# Editing a nanobody against a Clostridium DUF2922 domain-containing protein

Target sequence: MDTTQTIKLIFKSSEGEKVSMSINNAKENLKKDEISAAMDTVIEKNIFDTKYGNLVEKAGAQVIERNVTKYEMS

Starting nanobody (VHH): EVQLVESGGGLVQPGGSLRLSCTTSTSLDNFILIGWYRQAPGKQRELVASIILGVLPHYADSMKGRFTISRDNARNTVFLEMNNLTTEDTAVYYCNAVLLEPDGRRADYWGQGTQVTVSS

The predicted pose of the binder on its target:
Amino acid sequence: MDTTQTIKLIFKSSEGEKVSMSINNAKENLKKDEISAAMDTVIEKNIFDTKYGNLVEKAGAQVIERNVTKYEMS
Amino acid sequence: EVQLVESGGGLVQPGGSLRLSCTTSTSLDNFILIGWYRQAPGKQRELVASIILGVLPHYADSMKGRFTISRDNARNTVFLEMNNLTTEDTAVYYCNAVLLEPDGRRADYWGQGTQVTVSS
Repeated sequence: MDTTQTIKLIFKSSEGEKVSMSINNAKENLKKDEISAAMDTVIEKNIFDTKYGNLVEKAGAQVIERNVTKYEMS
Repeated sequence: EVQLVESGGGLVQPGGSLRLSCTTSTSLDNFILIGWYRQAPGKQRELVASIILGVLPHYADSMKGRFTISRDNARNTVFLEMNNLTTEDTAVYYCNAVLLEPDGRRADYWGQGTQVTVSS
């Protein structure tokens, strides 16, 4: 069984728009506190300059898990 | 206590390339963020590139297309490949990492820096 995780981070920009980014192939079992800390770091270090201004607020996060089960048919 | 050790700096001619290394004392999977800053004489320290949650690279706009950040988890090492260098890339390059401490605080760790000089 192959498992992959994508984390969708949702921020609010200085212009009031929601801006999302996805982190593909994130490590398994990331805790809410780790995700929150990453978002706080992104804001605090002003890492992204978006077309809607700087990211200033956490608006949410999603953990999307994809599981693949393969069957060999013979 | 996390330790970060940079290497790979040096003198290079314009148009040349260098590969910087940052070796850490713990697994790269423990970092919220790890990456590179630089500080040129008389300027403030600026972001160059980072890896967020171990997988998402980000580059400052002026570095995009010339610099590549990557990692080798087995060796606890993050790399910065710098291509098509110009004299404006001359700076001390610092490794920076952010870790979530057990008490819930985010802690910044910095390396000592490695000098990159681009001169003919």

The site centred on a target helical stretch carrying D33, E34, A37, A38, D40, T41, V42, E44 and K45. Beside it lay strand residues M21, I23 and N24, and loop residues including K27, L30, I47 and F48.

All structures and binding changes here came from a computer model assessing predicted interfaces, and none was measured. Numbering is sequential along each chain rather than following an antibody scheme. Edits were always in the binder, and each variant was compared with the parent sequence, the best design up to that point.

## F to L at position 31, L to P at position 100

This variant scored below the parent sequence. In CDR3, L100 had rested against target D33, E34 and A37, whereas proline made no lasting contact and may also have constrained the loop. Position 31 in CDR1 had no stable contact with either side chain. A new salt bridge from binder R106 to target D40 did not compensate.

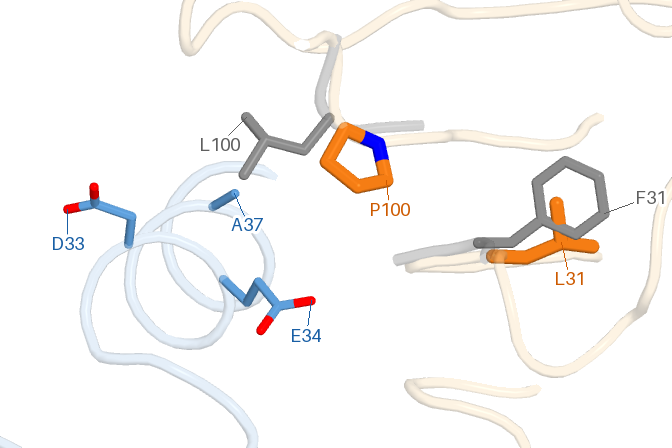
L to P at position 100 and F to L at 31, with old side chains gray, new ones orange and target D33, E34 and A37 blue. Each close-up shows one of several predicted models, with close polar atoms joined by dashes; the discussion ignores those that don't recur across predictions.

## L to N at position 53, L to V at position 100

The predicted effect was strongly negative. L53 in CDR2 had nestled against target I23, L30 and A38, a hydrophobic patch that would probably suit a polar amide poorly. Valine also shortened the side chain at 100. The variant could not be placed reliably, so its contacts were unknown.

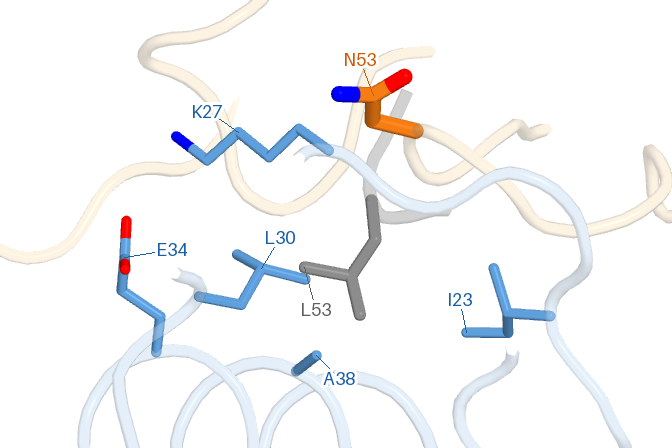
L to N at position 53, overlaid on the parent's pose, with target I23, L30 and A38.

## L to A at position 33, D to N at position 108

The pair scored below the parent sequence. L33 in CDR1 had packed against target T41, which alanine only grazed. In CDR3, the salt bridge from D108 to target K45 became a hydrogen bond from neutral asparagine. Either the lost bulk or the lost charge could have mattered.

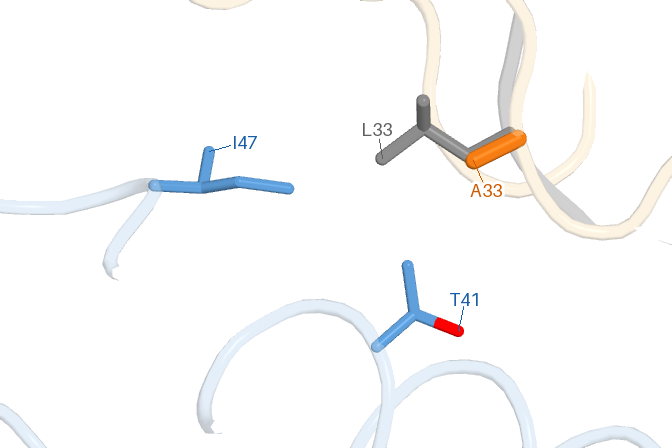
L to A at position 33, with target T41 and I47.

## I to L at position 32, L to P at position 33, L to I at position 53, D to R at position 108

Together these scored far below the parent sequence, and no dependable binding pose emerged. The edits reshaped the side chains facing target A37, A38 and L30, put proline against T41, and swapped the acidic partner of K45 for a positive residue. Backbone strain and charge repulsion were both plausible causes.

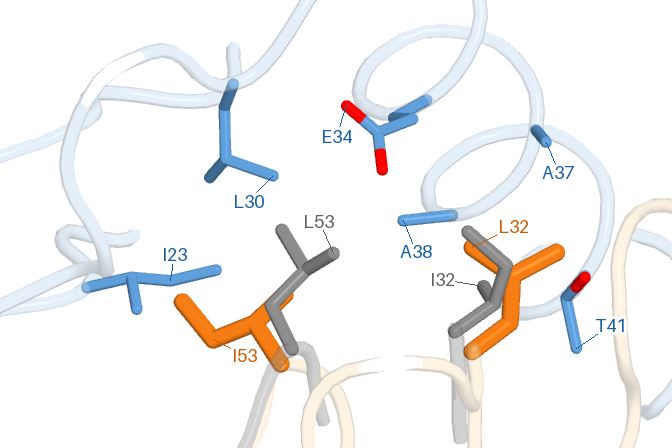
L to I at position 53 and I to L at 32, overlaid on the parent's pose, with target I23, L30, A37 and A38.

## S to K at position 50, I to L at position 52, V to L at position 55, L to F at position 56

These CDR2 edits had a large negative predicted effect. Previously, S50 had brushed target I47, I52 had met F48, and V55 and L56 had covered I23. A long, charged lysine and bulkier hydrophobic groups may have crowded this surface, but the pose was too uncertain to tell.

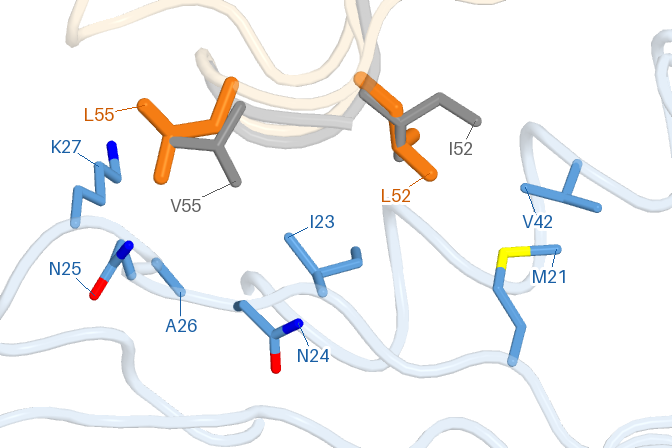
V to L at position 55 and I to L at 52, with target I23, N24, N25 and V42.

## D to E at position 29, I to P at position 32

Here the predicted effect was negative. Binder D29 had used its backbone to hydrogen-bond with target K27, while E29 only skimmed that residue. Proline kept isoleucine's packing on target A37 and A38. A shift in the CDR1 backbone might have explained the lost bond.

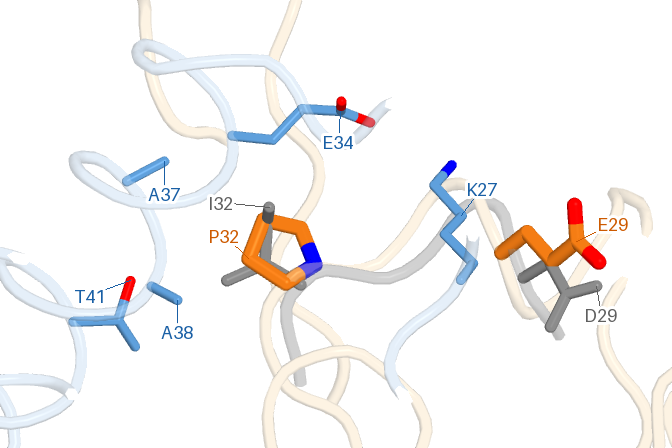
I to P at position 32 and D to E at 29, with target K27, A37 and A38.

## L to F at position 33, A to G at position 107

This variant scored above the parent sequence and replaced it. Leucine had packed only on target T41, but phenylalanine also reached K45 and I47. A broad ring can lie against both an isoleucine and the hydrocarbon stem of a lysine, making it the likelier source of the gain. Position 107 in CDR3 made no lasting contact either way, though glycine could have altered the loop, where L100 slipped off target A37. Both edits were carried forward.

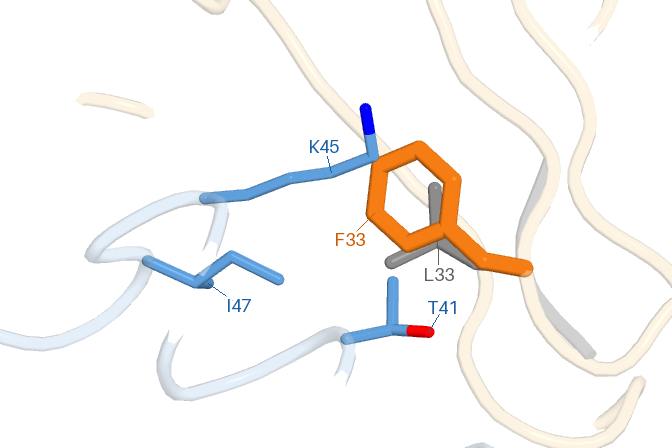
L to F at position 33, with target T41, K45 and I47.

## I to F at position 32, N to G at position 96

The result fell far below the parent sequence, with no trustworthy pose. I32 had sat on target A37 and A38, where a ring may have been too bulky. Glycine also removed the CDR3 side chain that had hydrogen-bonded to target K45.

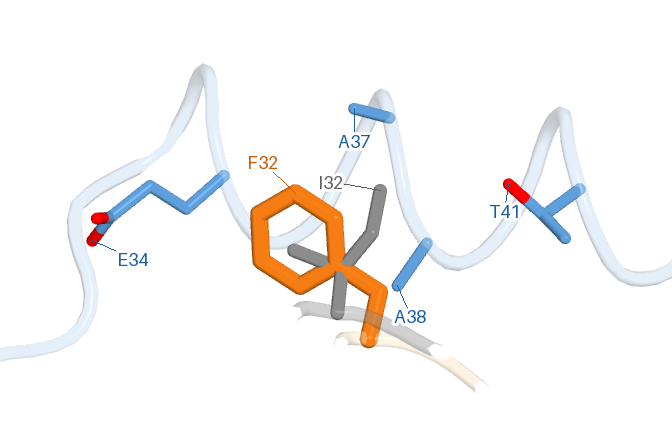
I to F at position 32, with target E34, A37, A38 and T41.

## I to L at position 32, L to T at position 56, H to G at position 58, R to S at position 106

The predicted effect was sharply negative. L32 kept target A37 and A38 and added E34, but the other edits stripped contacts away. T56 let go of target I23, and G58 lost histidine's packing on I47 and F48 along with its hydrogen bond to the I47 backbone. Arginine at 106 had engaged target A37, D40, T41 and E44, while serine merely grazed A37. These combined losses probably drove the drop.

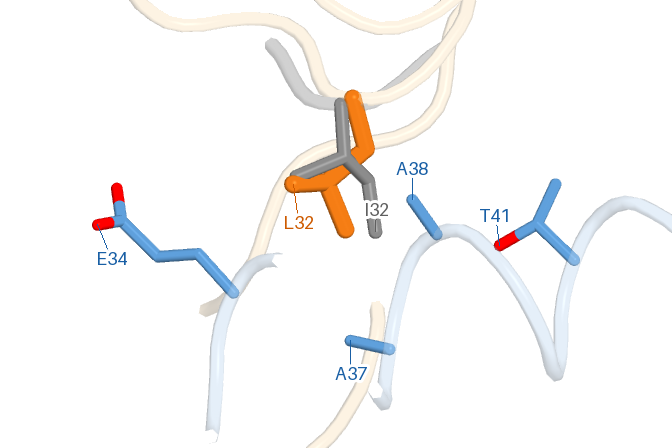
I to L at position 32, with target E34, A37, A38 and T41.

## I to V at position 32, P to L at position 57, L to A at position 100, R to L at position 106

This combination scored above the parent sequence, and all its edits were kept. V32 retained target A37 and A38 and added E34. L106 preserved packing on A37 and D40 but gave up arginine's hydrogen bond to T41 and salt bridge with E44. A100 touched the helix only lightly, and position 57 in CDR2 still had no stable contact. Smaller side chains may have let the helix settle more comfortably, although the contacts did not clearly explain the gain.

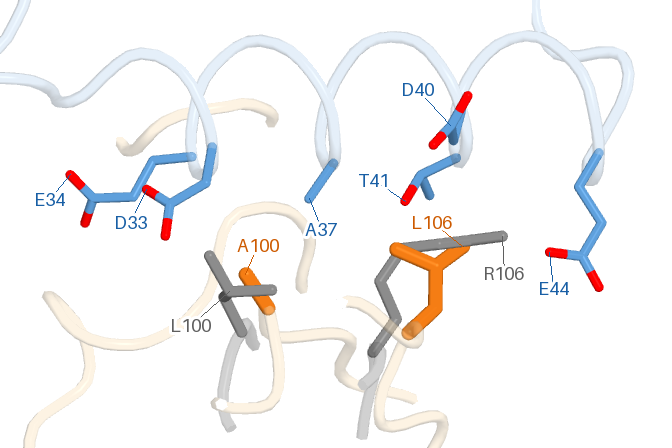
R to L at position 106 and L to A at 100, with target D33, A37, D40 and E44.

## L to V at position 53, L to I at position 56

Despite their conservative chemistry, these edits scored far below the parent sequence. V53 still met target I23 but no longer reached L30 or A38. I56 kept I23 and added M21. The lost reach at 53 was the more likely cause, suggesting that hydrophobicity alone was insufficient there.

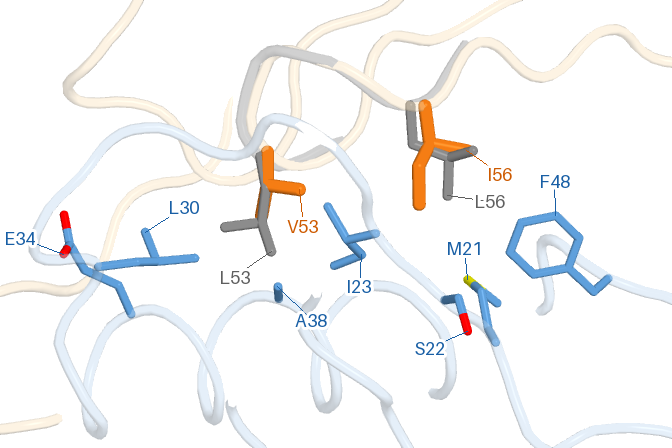
L to V at position 53 and L to I at 56, with target M21, I23, L30 and A38.

## D to G at position 29, L to I at position 56

The predicted effect of this pair was negative. G29 kept the backbone hydrogen bond to target K27, and I56 stayed on I23. Elsewhere, binder L53 lost target I23 and L106 lost D40, while I52 gained V42 and I47. The interface seemed to have shifted, with no obvious local cause.

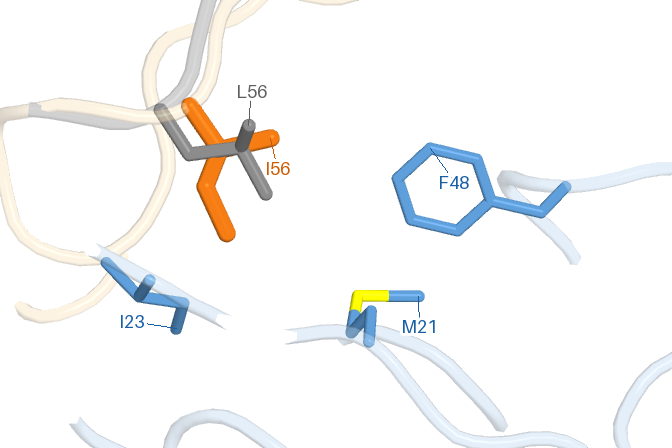
L to I at position 56, with target M21, I23 and F48.

## V to I at position 32, L to K at position 106

This variant came in below the parent sequence. Returning to isoleucine dropped the contact with target E34. K106 stayed on A37 and formed a salt bridge with E44, but lost the packing on D40. Close packing along the helix may have been worth more than an exposed charge pair.

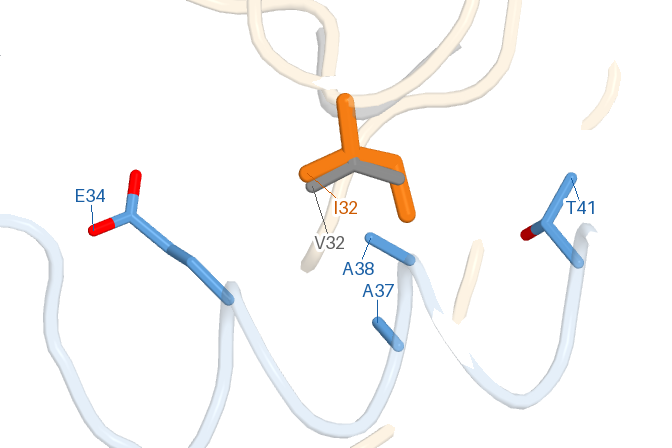
V to I at position 32, with target E34, A37, A38 and T41.

## I to L at position 52, L to Y at position 53, N to L at position 96, L to R at position 106

The score dropped far below the parent's, and the model found no convincing pose. Tyrosine may have overfilled the patch at target I23, L30 and A38, and leucine at 96 could not hydrogen-bond to K45. The side chains facing F48 and D40 changed too, so blame could not be assigned.

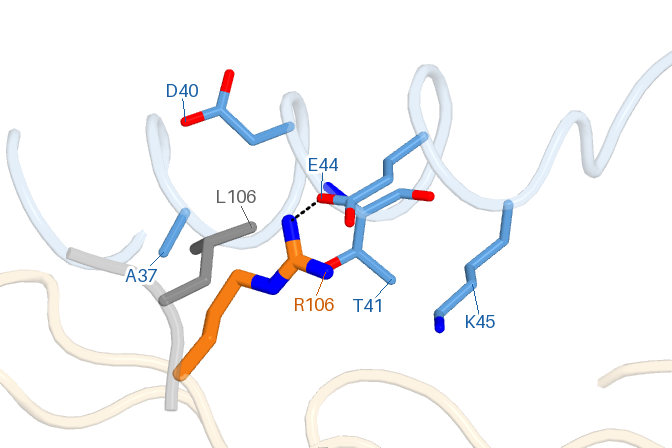
L to R at position 106, with target A37, D40, T41 and E44.

## F to E at position 33, V to T at position 55, L to Y at position 56, H to I at position 58

The net predicted effect was negative. E33 kept target T41 and I47 but lost the packing on K45, and formed no salt bridge with it. I58 kept I47 but lost F48 and the backbone hydrogen bond, and binder I52 also left F48. T55 gained a hydrogen bond to the target N24 backbone, and Y56 spread across M21, S22 and I23. These strand contacts apparently could not offset the losses around F48 and K45.

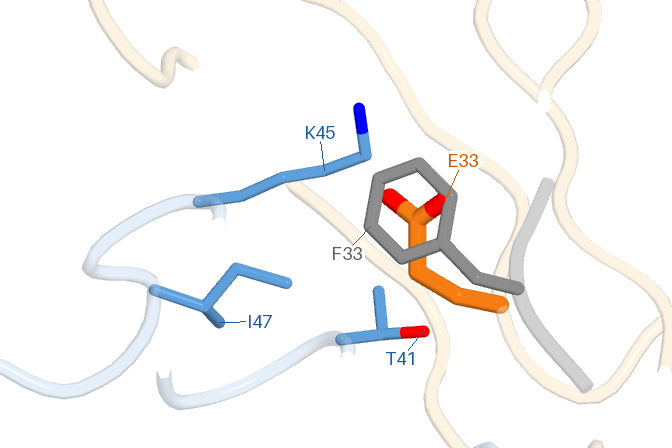
F to E at position 33, with target T41, K45 and I47.

## V to Q at position 55, N to W at position 96

This pair scored far below the parent sequence. Where valine had only brushed the target, Q55 packed on I23 and N25 and hydrogen-bonded to the N25 backbone. W96 packed on T41 and K45 but lost asparagine's hydrogen bond. Tryptophan may have displaced its neighbours, since binder F33 moved off target K45 toward A38 and V42, V98 lost T41, and L53 lost L30.

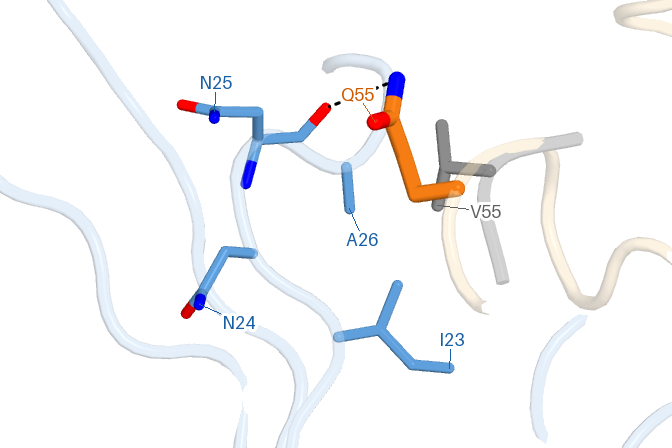
V to Q at position 55, with target I23, N24, N25 and A26.

## The resulting design

The best design overall: EVQLVESGGGLVQPGGSLRLSCTTSTSLDNFVFIGWYRQAPGKQRELVASIILGVLLHYADSMKGRFTISRDNARNTVFLEMNNLTTEDTAVYYCNAVLAEPDGRLGDYWGQGTQVTVSS

It carried V32, F33, L57, A100, L106 and G107. It scored far above the starting nanobody, with a predicted interface of moderate confidence.

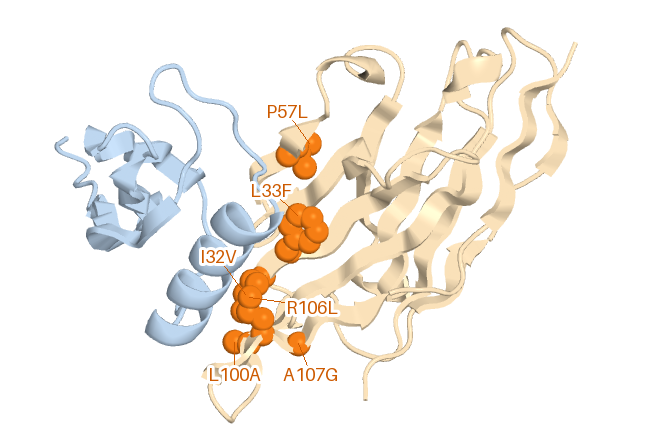
The final complex, with the target pale blue, the binder pale orange and side chains differing from the start as orange spheres.

## What the predictions favor against this target

The predictions favored hydrophobic side chains of well-matched size. Binder position 53 suited leucine, spanning target I23, L30 and A38, and every variant replacing it fell steeply. Position 33 suited an aromatic ring across T41, K45 and I47. Compact V32 and aliphatic L106 fitted the helix around A37, supported by V98 on T41, while binder L47, I52 and L56 covered target I47, F48 and I23, respectively.

The favored polar contacts were hydrogen bonds: binder H58 to the target I47 backbone, N96 and framework Y37 to K45, and the D29 backbone to K27. Added salt bridges did not ensure a gain, and binder D108 ended up near the like-charged target E44.

The changes to avoid were replacing L53, N96 or H58, putting a ring at 32, and introducing proline at contact positions. Because edits always came in groups, these preferences remain inferences about predicted binding.